Designing an antibody against a Kribbella MarR regulator

The surface this antibody covers is mostly helical: a short, glycine-rich loop, the helix ends on either side of it, and stretches of two neighbouring helices. It belongs to a MarR family transcriptional regulator from Kribbella, and the binder is an Fv, a pair of heavy and light variable domains.

Target sequence: MFGNLTFALAMVGGSARARVDEVLSEYGIGIRGLGVLAHIAAEPDLSYSALARRSNVTVQTMTASIKTLQNGGFIAPRDPTRAGRAARLLLTPHGARTLAAVDEAVAGMSDTWLSLEAEERGTLAALLGKILRATVERAS

Starting antibody: VH: EVQLVESGGGLVKPGGSLKLSCAASGFKFSSYMMSWVRQTPEKRLEWVATIFRDGGYTSYPDSVKGRFTISRDNAKNTLYLQMSSLRSEDTAMYYCARGRGSRAYWGQGTLVTVSS VL: DIEMTQSHKFMSTSVGDRVSITCKASQDVDGLLAWYQQKPGQSPKLLLYSVSTRHTGVPDRFTGSGSGTDFTFTISSVNAEDLAVYYCQQSDAGIYTFGGGTKVEIK

Folding the sequences together gives this model.
């Protein structure tokens, strides 16, 4: 069982997800909302359509999510005179502080990784990155 | 250990003002977002205000926006709610609560009655 | 605002029975769904967050399930001390709305 990467990843991933959910519940941001903030932080000026594709949801669902995040003060249009789906989006100072606080809290709760040396953590992160990139390519 | 104690409630006339306080102890107050939540006589729970841990961000539902102001003094471990233009529908038990998403710790509440 | 609907105001039950309470959101809440218990004369107490995660010290007879807009809170075997009002709450993007509450009573 533990020699099988799929089972091992499922067990470790379940533990990691539980810790992420605890942090997210404290900051009032869900996993889809966190992903939206992260995408906007990484790639300014993303369209609603691009955000929907990155989040694997319809544009209608993403529009609702963006409205909710705007009402919550996490994101805002780059140009306040432009509205709707043509608007380019930025993190507000509150959105940026929340994303940073979540990243810090998750890093501080990395008991799962404590058994690994720094080099091993770096290798694991690179391997997980290869898997994630392949997953994104398959979904596009 | 975590204690939140609300005070400042009372009877006020419609259109009046009132300032609530919440004294916090047993935790590092400056590390947590704080909220006010009220419970109406009909037992409905309604969020009233949230403030970020450094005071740099506040949010309100439309029902109180422009009439209520949440603030905090991290040196005194105290949360405040300034209420103005009070209406009969603002009659409620007002609770101070720690956190933003889930609210694990609540005070005992302070009663605000808005009546002629 | 996201509306939260608990369709039953009262649920009659007997000690030892299973009770399930439903809650519907007017839109997807990104998993930010909590359940609170309020006993007479007390402040609300958090039972569950993130749909199904029990808060520290909450007995395992309290469970939550659901996704999207439809959520269920279950007491697997009701104790006398579980007679209370139960509220669901969403907190997506820090904008909070509560359900109207469901009172659990003994027949």
């Amino acid at each position: 069982m533990f020699g099988n990467l799929t089972f091992a990843l499922a067990m470790v991933g379940g533990s990691a997800r539980a810790r992420v959910d605890e942090v997210l519940s404290e900051y009032g941001i869900g996993i889809r909302g966190l992903g939206v903030l992260a995408h906007i932080a990484a790639e300014p000026d993303l369209s609603y359509s691009a955000l929907a594709r990155r989040s694997n949801v319809t544009v209608q669902t993403m529009t609702a999510s963006i409205k909710t995040l705007q009402n919550g003060g996490f994101i805002a249009p780059r140009d306040p005179t432009r509205a709707g789906r043509a608007a380019r989006l930025l993190l507000t100072p509150h959105g940026a502080r929340t994303l940073a606080a979540v990243d810090e809290a998750v890093a501080g709760m990395s008991d799962t990784w404590l058994s690994l040396e720094a080099e091993e953590r770096g290798t694991l992160a690179a391997l997980l990155g290869k898997i994630l990139r392949a997953t994104v390519e398959r979904a596009s | 250990e975590v204690q939140l104690v609300e005070s400042g409630g009372g009877l006020v006339k419609p259109g009046g003002s009132l300032k609530l306080s919440c004294a916090a102890s047993g935790f590092k107050f400056s590390s947590y977002m704080m909220s006010w939540v009220r419970q109406t006589p009909e037992k409905r729970l309604e969020w009233v205000a949230t403030i970020f841990r450094d005071g740099g961000y506040t949010s309100y539902p439309d029902s109180v926006k422009g009439r209520f102001t949440i603030s905090r003094d991290n040196a005194k471990n105290t949360l405040y709610l300034q209420m103005s233009s009070l209406r009969s529908e603002d009659t409620a038990m007002y609770y101070c609560a720690r956190g933003r998403g889930s609210r694990a710790y609540w005070g005992q509440g302070t009663l605000v009655t808005v009546s002629s | 605002d996201i509306e939260m609907t608990q369709s039953h105001k009262f649920m009659s039950t007997s000690v030892g029975d299973r009770v399930s309470i439903t809650c519907k959101a007017s839109q997807d809440v990104d998993g930010l769904l909590a359940w609170y218990q309020q006993k007479p004369g007390q402040s609300p107490k958090l039972l569950l967050y993130s749909v199904s995660t029990r808060h520290t010290g909450v007995p395992d007879r309290f469970t939550g399930s659901g996704s999207g807009t439809d959520f269920t809170f279950t007491i697997s075997s009701v104790n006398a001390e579980d007679l209370a009002v139960y509220y669901c709450q969403q907190s997506d993007a820090g904008i909070y709305t509560f359900g109207g509450g469901t009172k659990v009573e003994i027949k």

Residues are numbered sequentially along each chain, not by an antibody scheme. At the start, the light chain's binding loops CDR-L1 and CDR-L3 cover the target loop from G28 to G30. Heavy CDR-H3 meets target S25 and E26, while CDR-H2 reaches target H94 and R97.

All structures and outcomes here come from computation, and none has been measured. Each candidate is made from the running best and compared with it.

1. Does light D30R/S91T hurt predicted binding? Yes, badly. In the starting design, light D30 in CDR-L1 rests against target G30 and R32 and hydrogen-bonds to the backbone of R32 and G33, while light S91 only grazes target G28. The candidate cannot be placed on the target with confidence. Aspartate suits the exposed backbone NH groups at the start of a helix, and arginine could be repelled by target R32, though S91T may share the blame.

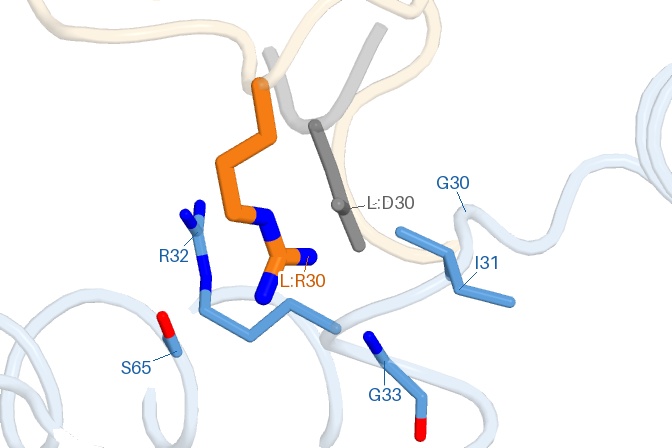
Light D30R, laid onto the earlier design's pose, with the old side chain in gray, the new one in orange and target G30, I31, R32, G33 and S65 in blue. Only one of the repeated predictions is pictured each time, with dashes for its possible hydrogen bonds; the discussion ignores those that don't recur across predictions.

2. Is heavy Y57H/light D92N enhancing, neutral or detrimental for predicted affinity? Enhancing, and it becomes the running best. Heavy H57 in CDR-H2 keeps the tyrosine's hydrogen bond to the backbone of target G72 but gives up its packing on G73 and H94. Light N92 touches target T68 more lightly than the aspartate did. In CDR-H3, heavy R100 and R103 gain contact with target G28 and E26 respectively, while heavy G101 loses a backbone bond to target S25. The benefit may come from this resettling, and neither replacement can be credited alone.

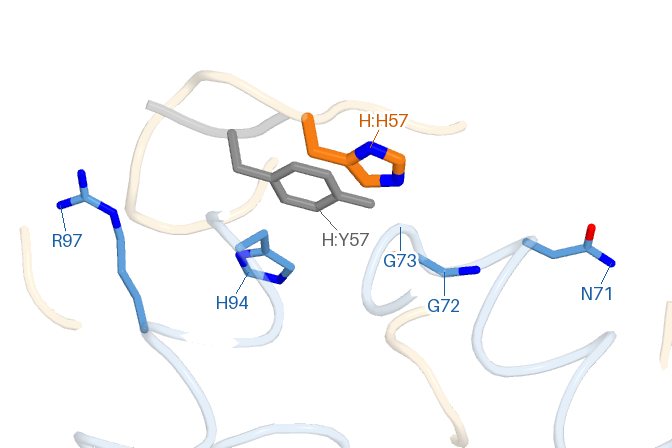
Heavy Y57H beside target N71, G72, G73, H94 and R97.

3. What affinity change is expected from heavy H57N/light N92Q? A decrease. Heavy N57 lies against target H94 and lacks the histidine's bond to the G72 backbone, perhaps because asparagine has less reach. The longer light Q92 leans on target T68, but that added contact does not rescue the pair.

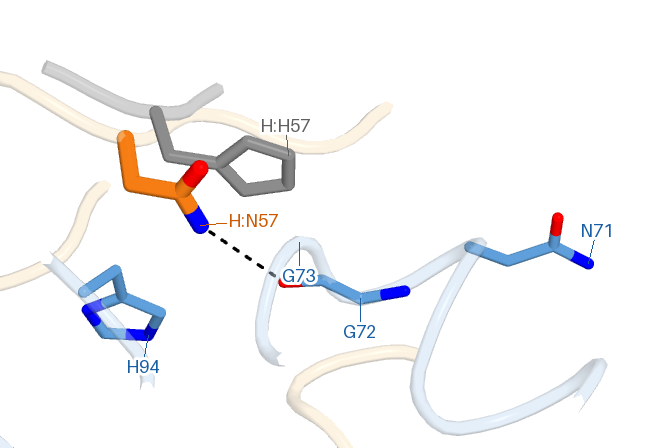
Heavy H57N with target N71, G72, G73 and H94.

4. Does heavy R53T/light D30W weaken modelled binding? Yes, greatly. Heavy R53 only brushes target Y27 and A101 in the running best, whereas light D30 holds the backbone of target R32 and G33. No reliable pose emerges for the candidate. Tryptophan is bulky and cannot accept hydrogen bonds as a carboxylate does, which makes D30W the likelier cause.

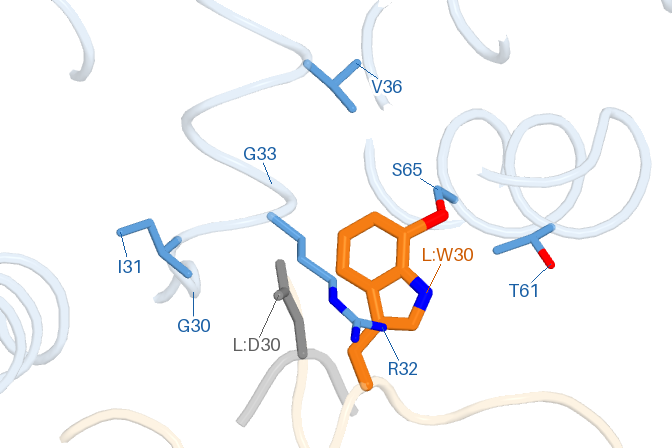
Light D30W among target G30 to G33, V36, T61 and S65.

5. Is light L32Y/I95K predicted to be helpful, neutral or harmful? Very harmful. Light L32 lies over the target loop from G28 to G30, and light I95 in CDR-L3 sits against target N71. The candidate's placement is too uncertain to read new contacts from. A rigid aromatic ring may fit poorly over the loop, or lysine may bring charge to a spot better served by a nonpolar side chain.

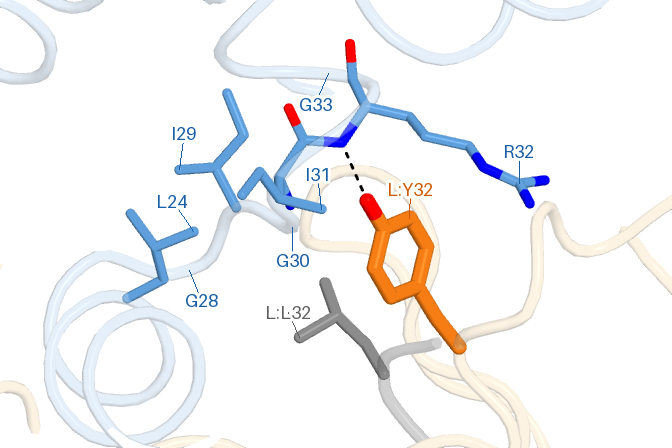
Light L32Y near target L24 and G28 to G33.

6. How is affinity expected to change with light D28P/Y49R? It falls sharply. Light D28 forms a salt bridge with target R32, and proline makes no lasting contact in its place. At light framework position 49, a tyrosine resting on target S25 becomes an arginine paired with target E22. The new salt bridge does not compensate, and the cost could lie in the lost one, in proline's constraint on CDR-L1, or in the arginine itself.

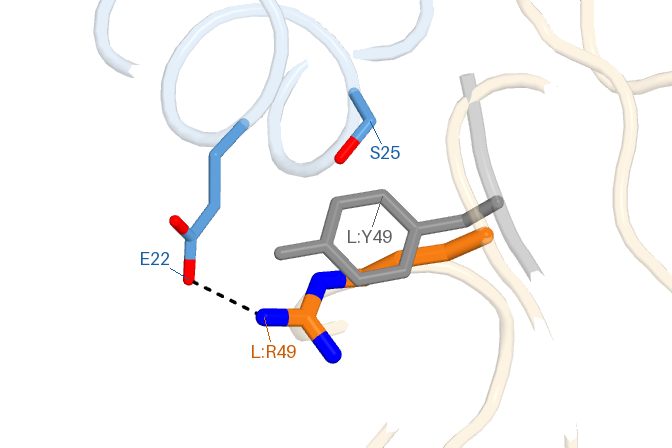
Light Y49R with target E22 and S25.

7. Does heavy R103K/light T53S hurt predicted binding? No, it helps, and both replacements join the running best. Heavy K103 still lies against target E26, though without the arginine's salt bridge. Light position 53 in CDR-L2 has no stable contact with the target before or after. Nearby, heavy R100 gains a hydrogen bond to the backbone of target Y27. The contacts of the replaced residues do not explain the improvement.

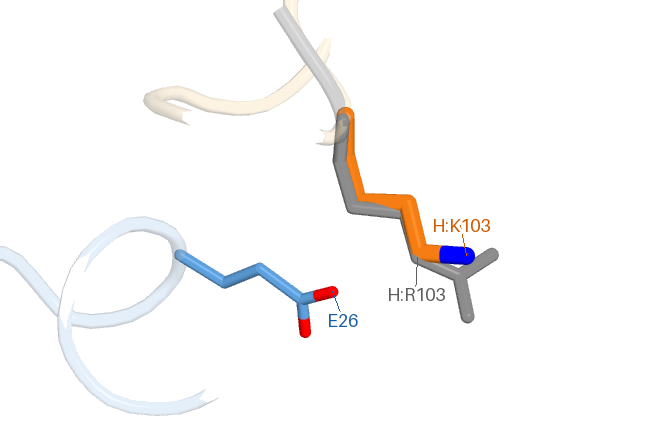
Heavy R103K next to target E26.

8. Is the modelled effect of light S91R/G94L enhancing, neutral or detrimental? Strongly detrimental. Light G94 in CDR-L3 bonds backbone to backbone with target G28, and leucine trades that bond for contact with target F74. Light R91, like the serine, hardly meets target G28. In CDR-H3, heavy S102 loses its backbone bond to target S25, and heavy R100 loses contacts at target Y27 and G28. Larger side chains plausibly keep CDR-L3 from seating closely on the target loop.

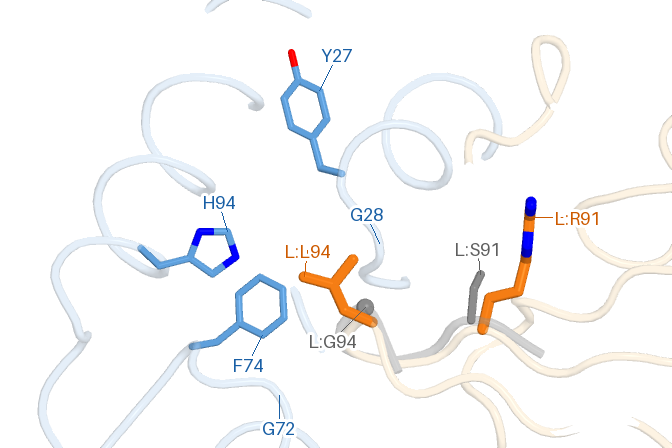
Light G94L and S91R with target Y27, G28, G72, F74 and H94.

9. What is the expected affinity change for heavy G101F/light A93F? A large decrease. Light F93 keeps the alanine's backbone bond to target G28 and its packing on T68, L69 and F74, and also reaches I29 and G33. Heavy F101 presses on target S25, which the glycine scarcely touched, while its neighbour heavy R100 loses contacts with target E26 and Y27. The rings add contact locally, but they may wedge apart surfaces that need to sit close.

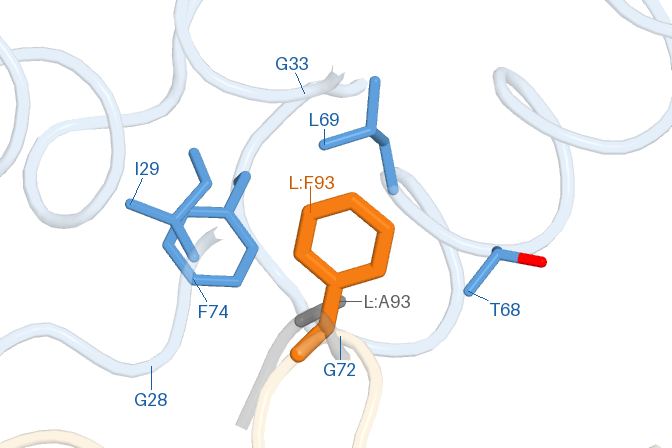
Light A93F among target G28, I29, G33, T68, L69, G72 and F74.

10. Does light Y49R/S50A harm computed binding? Yes, severely. Light Y49 now rests on target E22, and arginine there forms salt bridges with both E22 and E26. Light A50 touches target D21 but lacks the hydroxyl that bonded serine to its backbone. Heavy S102 and R100 also lose hydrogen bonds to the target. Both candidates with Y49R have fared much worse, which suggests that arginine suits this site poorly despite the acidic neighbours, though it never appears alone.

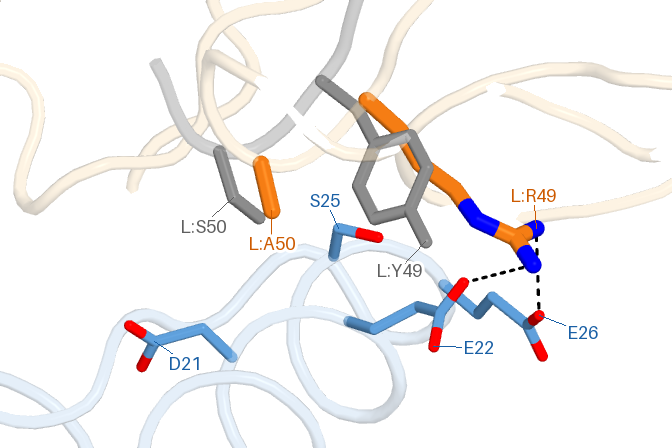
Light Y49R and S50A beside target D21, E22, S25 and E26.

11. Should heavy R53L/light D30K be classed as enhancing, neutral or detrimental? It is predicted to be highly detrimental. In the running best, heavy R53 hydrogen-bonds to target Y27, and light D30 to the backbone of target I31, R32 and G33. The candidate has no dependable pose. Arginine, tryptophan and lysine at light 30 have all given this result with different partners, pointing to the lost aspartate as the common cause.

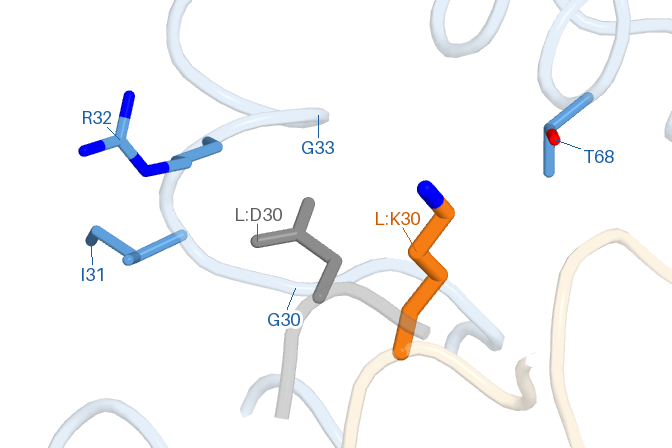
Light D30K with target G30 to G33 and T68.

12. What happens to expected affinity with heavy R100L/light I95L? It increases, and this candidate becomes the running best. Heavy L100 gives up the arginine's contacts with target E26, Y27 and G28, while light L95 covers target N71 and G72 just as isoleucine did. The gains appear in CDR-H2: heavy F52 meets target Y27, heavy R53 forms a salt bridge with target E104, and the backbone of heavy G56 bonds to target R97. The benefit may therefore be indirect. It also suggests that lost R100 contacts alone do not explain the earlier setbacks.

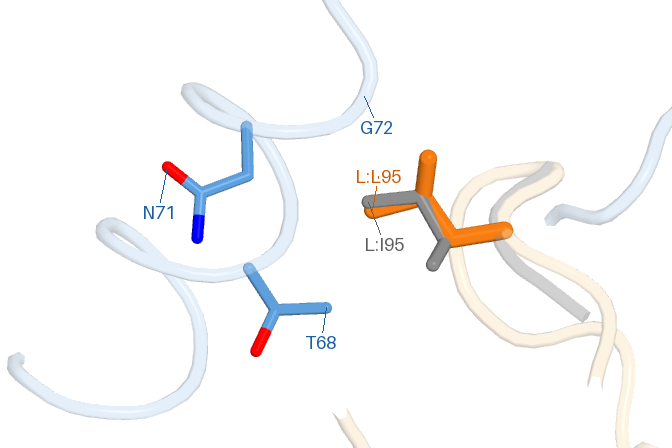
Light I95L near target T68, N71 and G72.

13. Does heavy G56H/G99R hurt predicted binding? Yes, it does. Heavy H56 leans on target R97 in place of the glycine's backbone hydrogen bond. Heavy R99 finds no steady partner, where glycine skimmed target E26. Heavy F52 also loses contact with target Y27 and R97, and heavy R53 its bond to Y27, so a loosened CDR-H2 is a possible explanation.

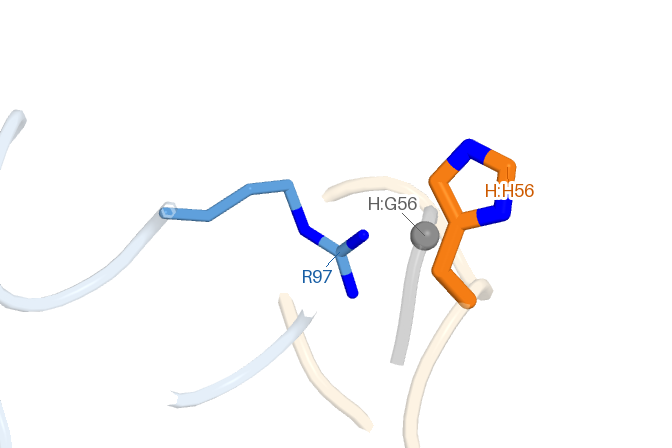
Heavy G56H beside target R97.

14. Is heavy R53P/G56L favorable, neutral or unfavorable for modelled affinity? About neutral, so the running best stays. Proline removes heavy R53's hydrogen bond to target Y27 and its salt bridge with E104. Heavy L56 swaps the backbone bond to target R97 for packing, and heavy H57 gains a hydrogen bond to target H94. Either the lost polar contacts are worth little or the new contacts offset them.

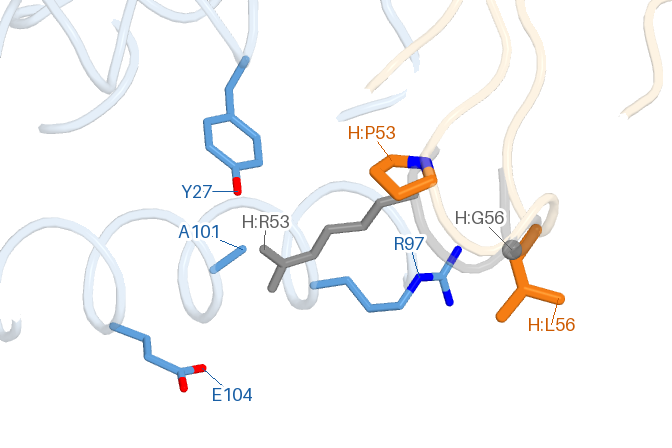
Heavy R53P and G56L with target Y27, R97, A101 and E104.

15. What change in affinity is expected for heavy G101V/light A93V? A steep drop. Light V93 retains the alanine's contacts and adds target G72. Heavy V101 turns glycine's faint touch into packing on target S25 and a backbone bond to E26. Elsewhere, heavy S102 and light L32 lose contacts with target S25, and heavy G56 loses its bond to target R97. Even valine seems too large for at least one of these two positions.

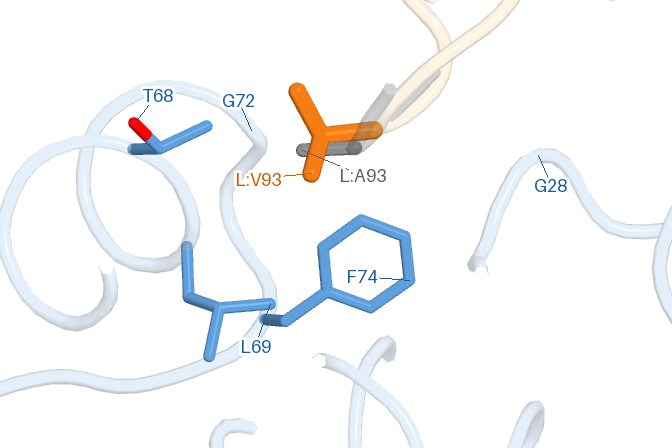
Light A93V among target G28, T68, L69, G72 and F74.

16. Does light D28Y/L32R weaken predicted binding? Yes, it does. Light Y28 lies against target R32 and hydrogen-bonds to it, but the salt bridge is gone. The arginine at light 32 keeps leucine's packing and adds bonds to the backbone of target L24, S25 and I29. Meanwhile the heavy chain loses contacts with target E22, R97 and E104. Both replacements make CDR-L1 less negative, which may be unfavorable near target R32.

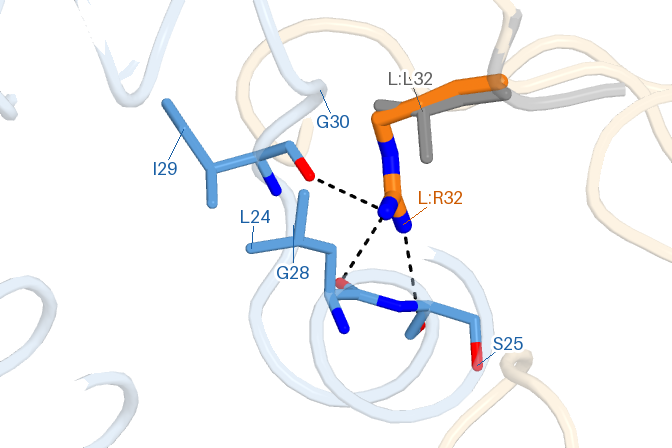
Light L32R with target L24, S25, G28, I29 and G30.

The overall best is candidate 12, which carries heavy Y57H/R100L/R103K and light T53S/D92N/I95L. It is predicted to bind far better than the starting antibody, and its interface is modelled with confidence.

Final antibody: VH: EVQLVESGGGLVKPGGSLKLSCAASGFKFSSYMMSWVRQTPEKRLEWVATIFRDGGHTSYPDSVKGRFTISRDNAKNTLYLQMSSLRSEDTAMYYCARGLGSKAYWGQGTLVTVSS VL: DIEMTQSHKFMSTSVGDRVSITCKASQDVDGLLAWYQQKPGQSPKLLLYSVSSRHTGVPDRFTGSGSGTDFTFTISSVNAEDLAVYYCQQSNAGLYTFGGGTKVEIK

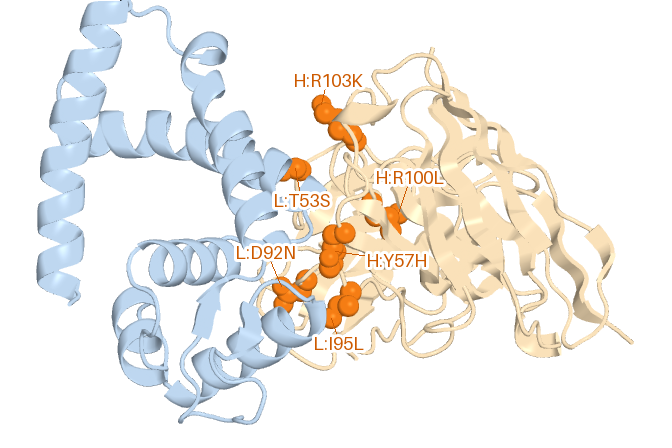
The whole final complex, with the target in pale blue, the binder in pale orange and the side chains that differ from the start as orange spheres.

On this target, the predictions favor a close fit to exposed backbone. Light A93 and G94 bond to target G28, light L32 covers the same loop, and light D30 holds the backbone of target R32 and G33, with light D28 pairing with the R32 side chain. That argues for small residues at light 93 and 94, acidic ones at light 28 and 30, and aliphatic ones at light 32 and at light 95, which covers target N71 and G72.

Along the target helix from D21 to E26, the favored design uses light Y49 for packing, light S50 and heavy S102 for hydrogen bonds, and heavy K103 for a salt bridge with target E22, while keeping glycine at heavy 101. The aromatic heavy F52 rests on target Y27, H94 and R97, and nearby heavy 53 and 56 appear to allow some variation.

The predictions discourage replacing light D30, adding bulk around light 93 and 94 or heavy 101, and putting arginine at light 49. Since every replacement came in a pair, these preferences are inferences. Extra contact at a replaced residue often accompanies a worse prediction here, so each change is best judged by what happens across the whole interface.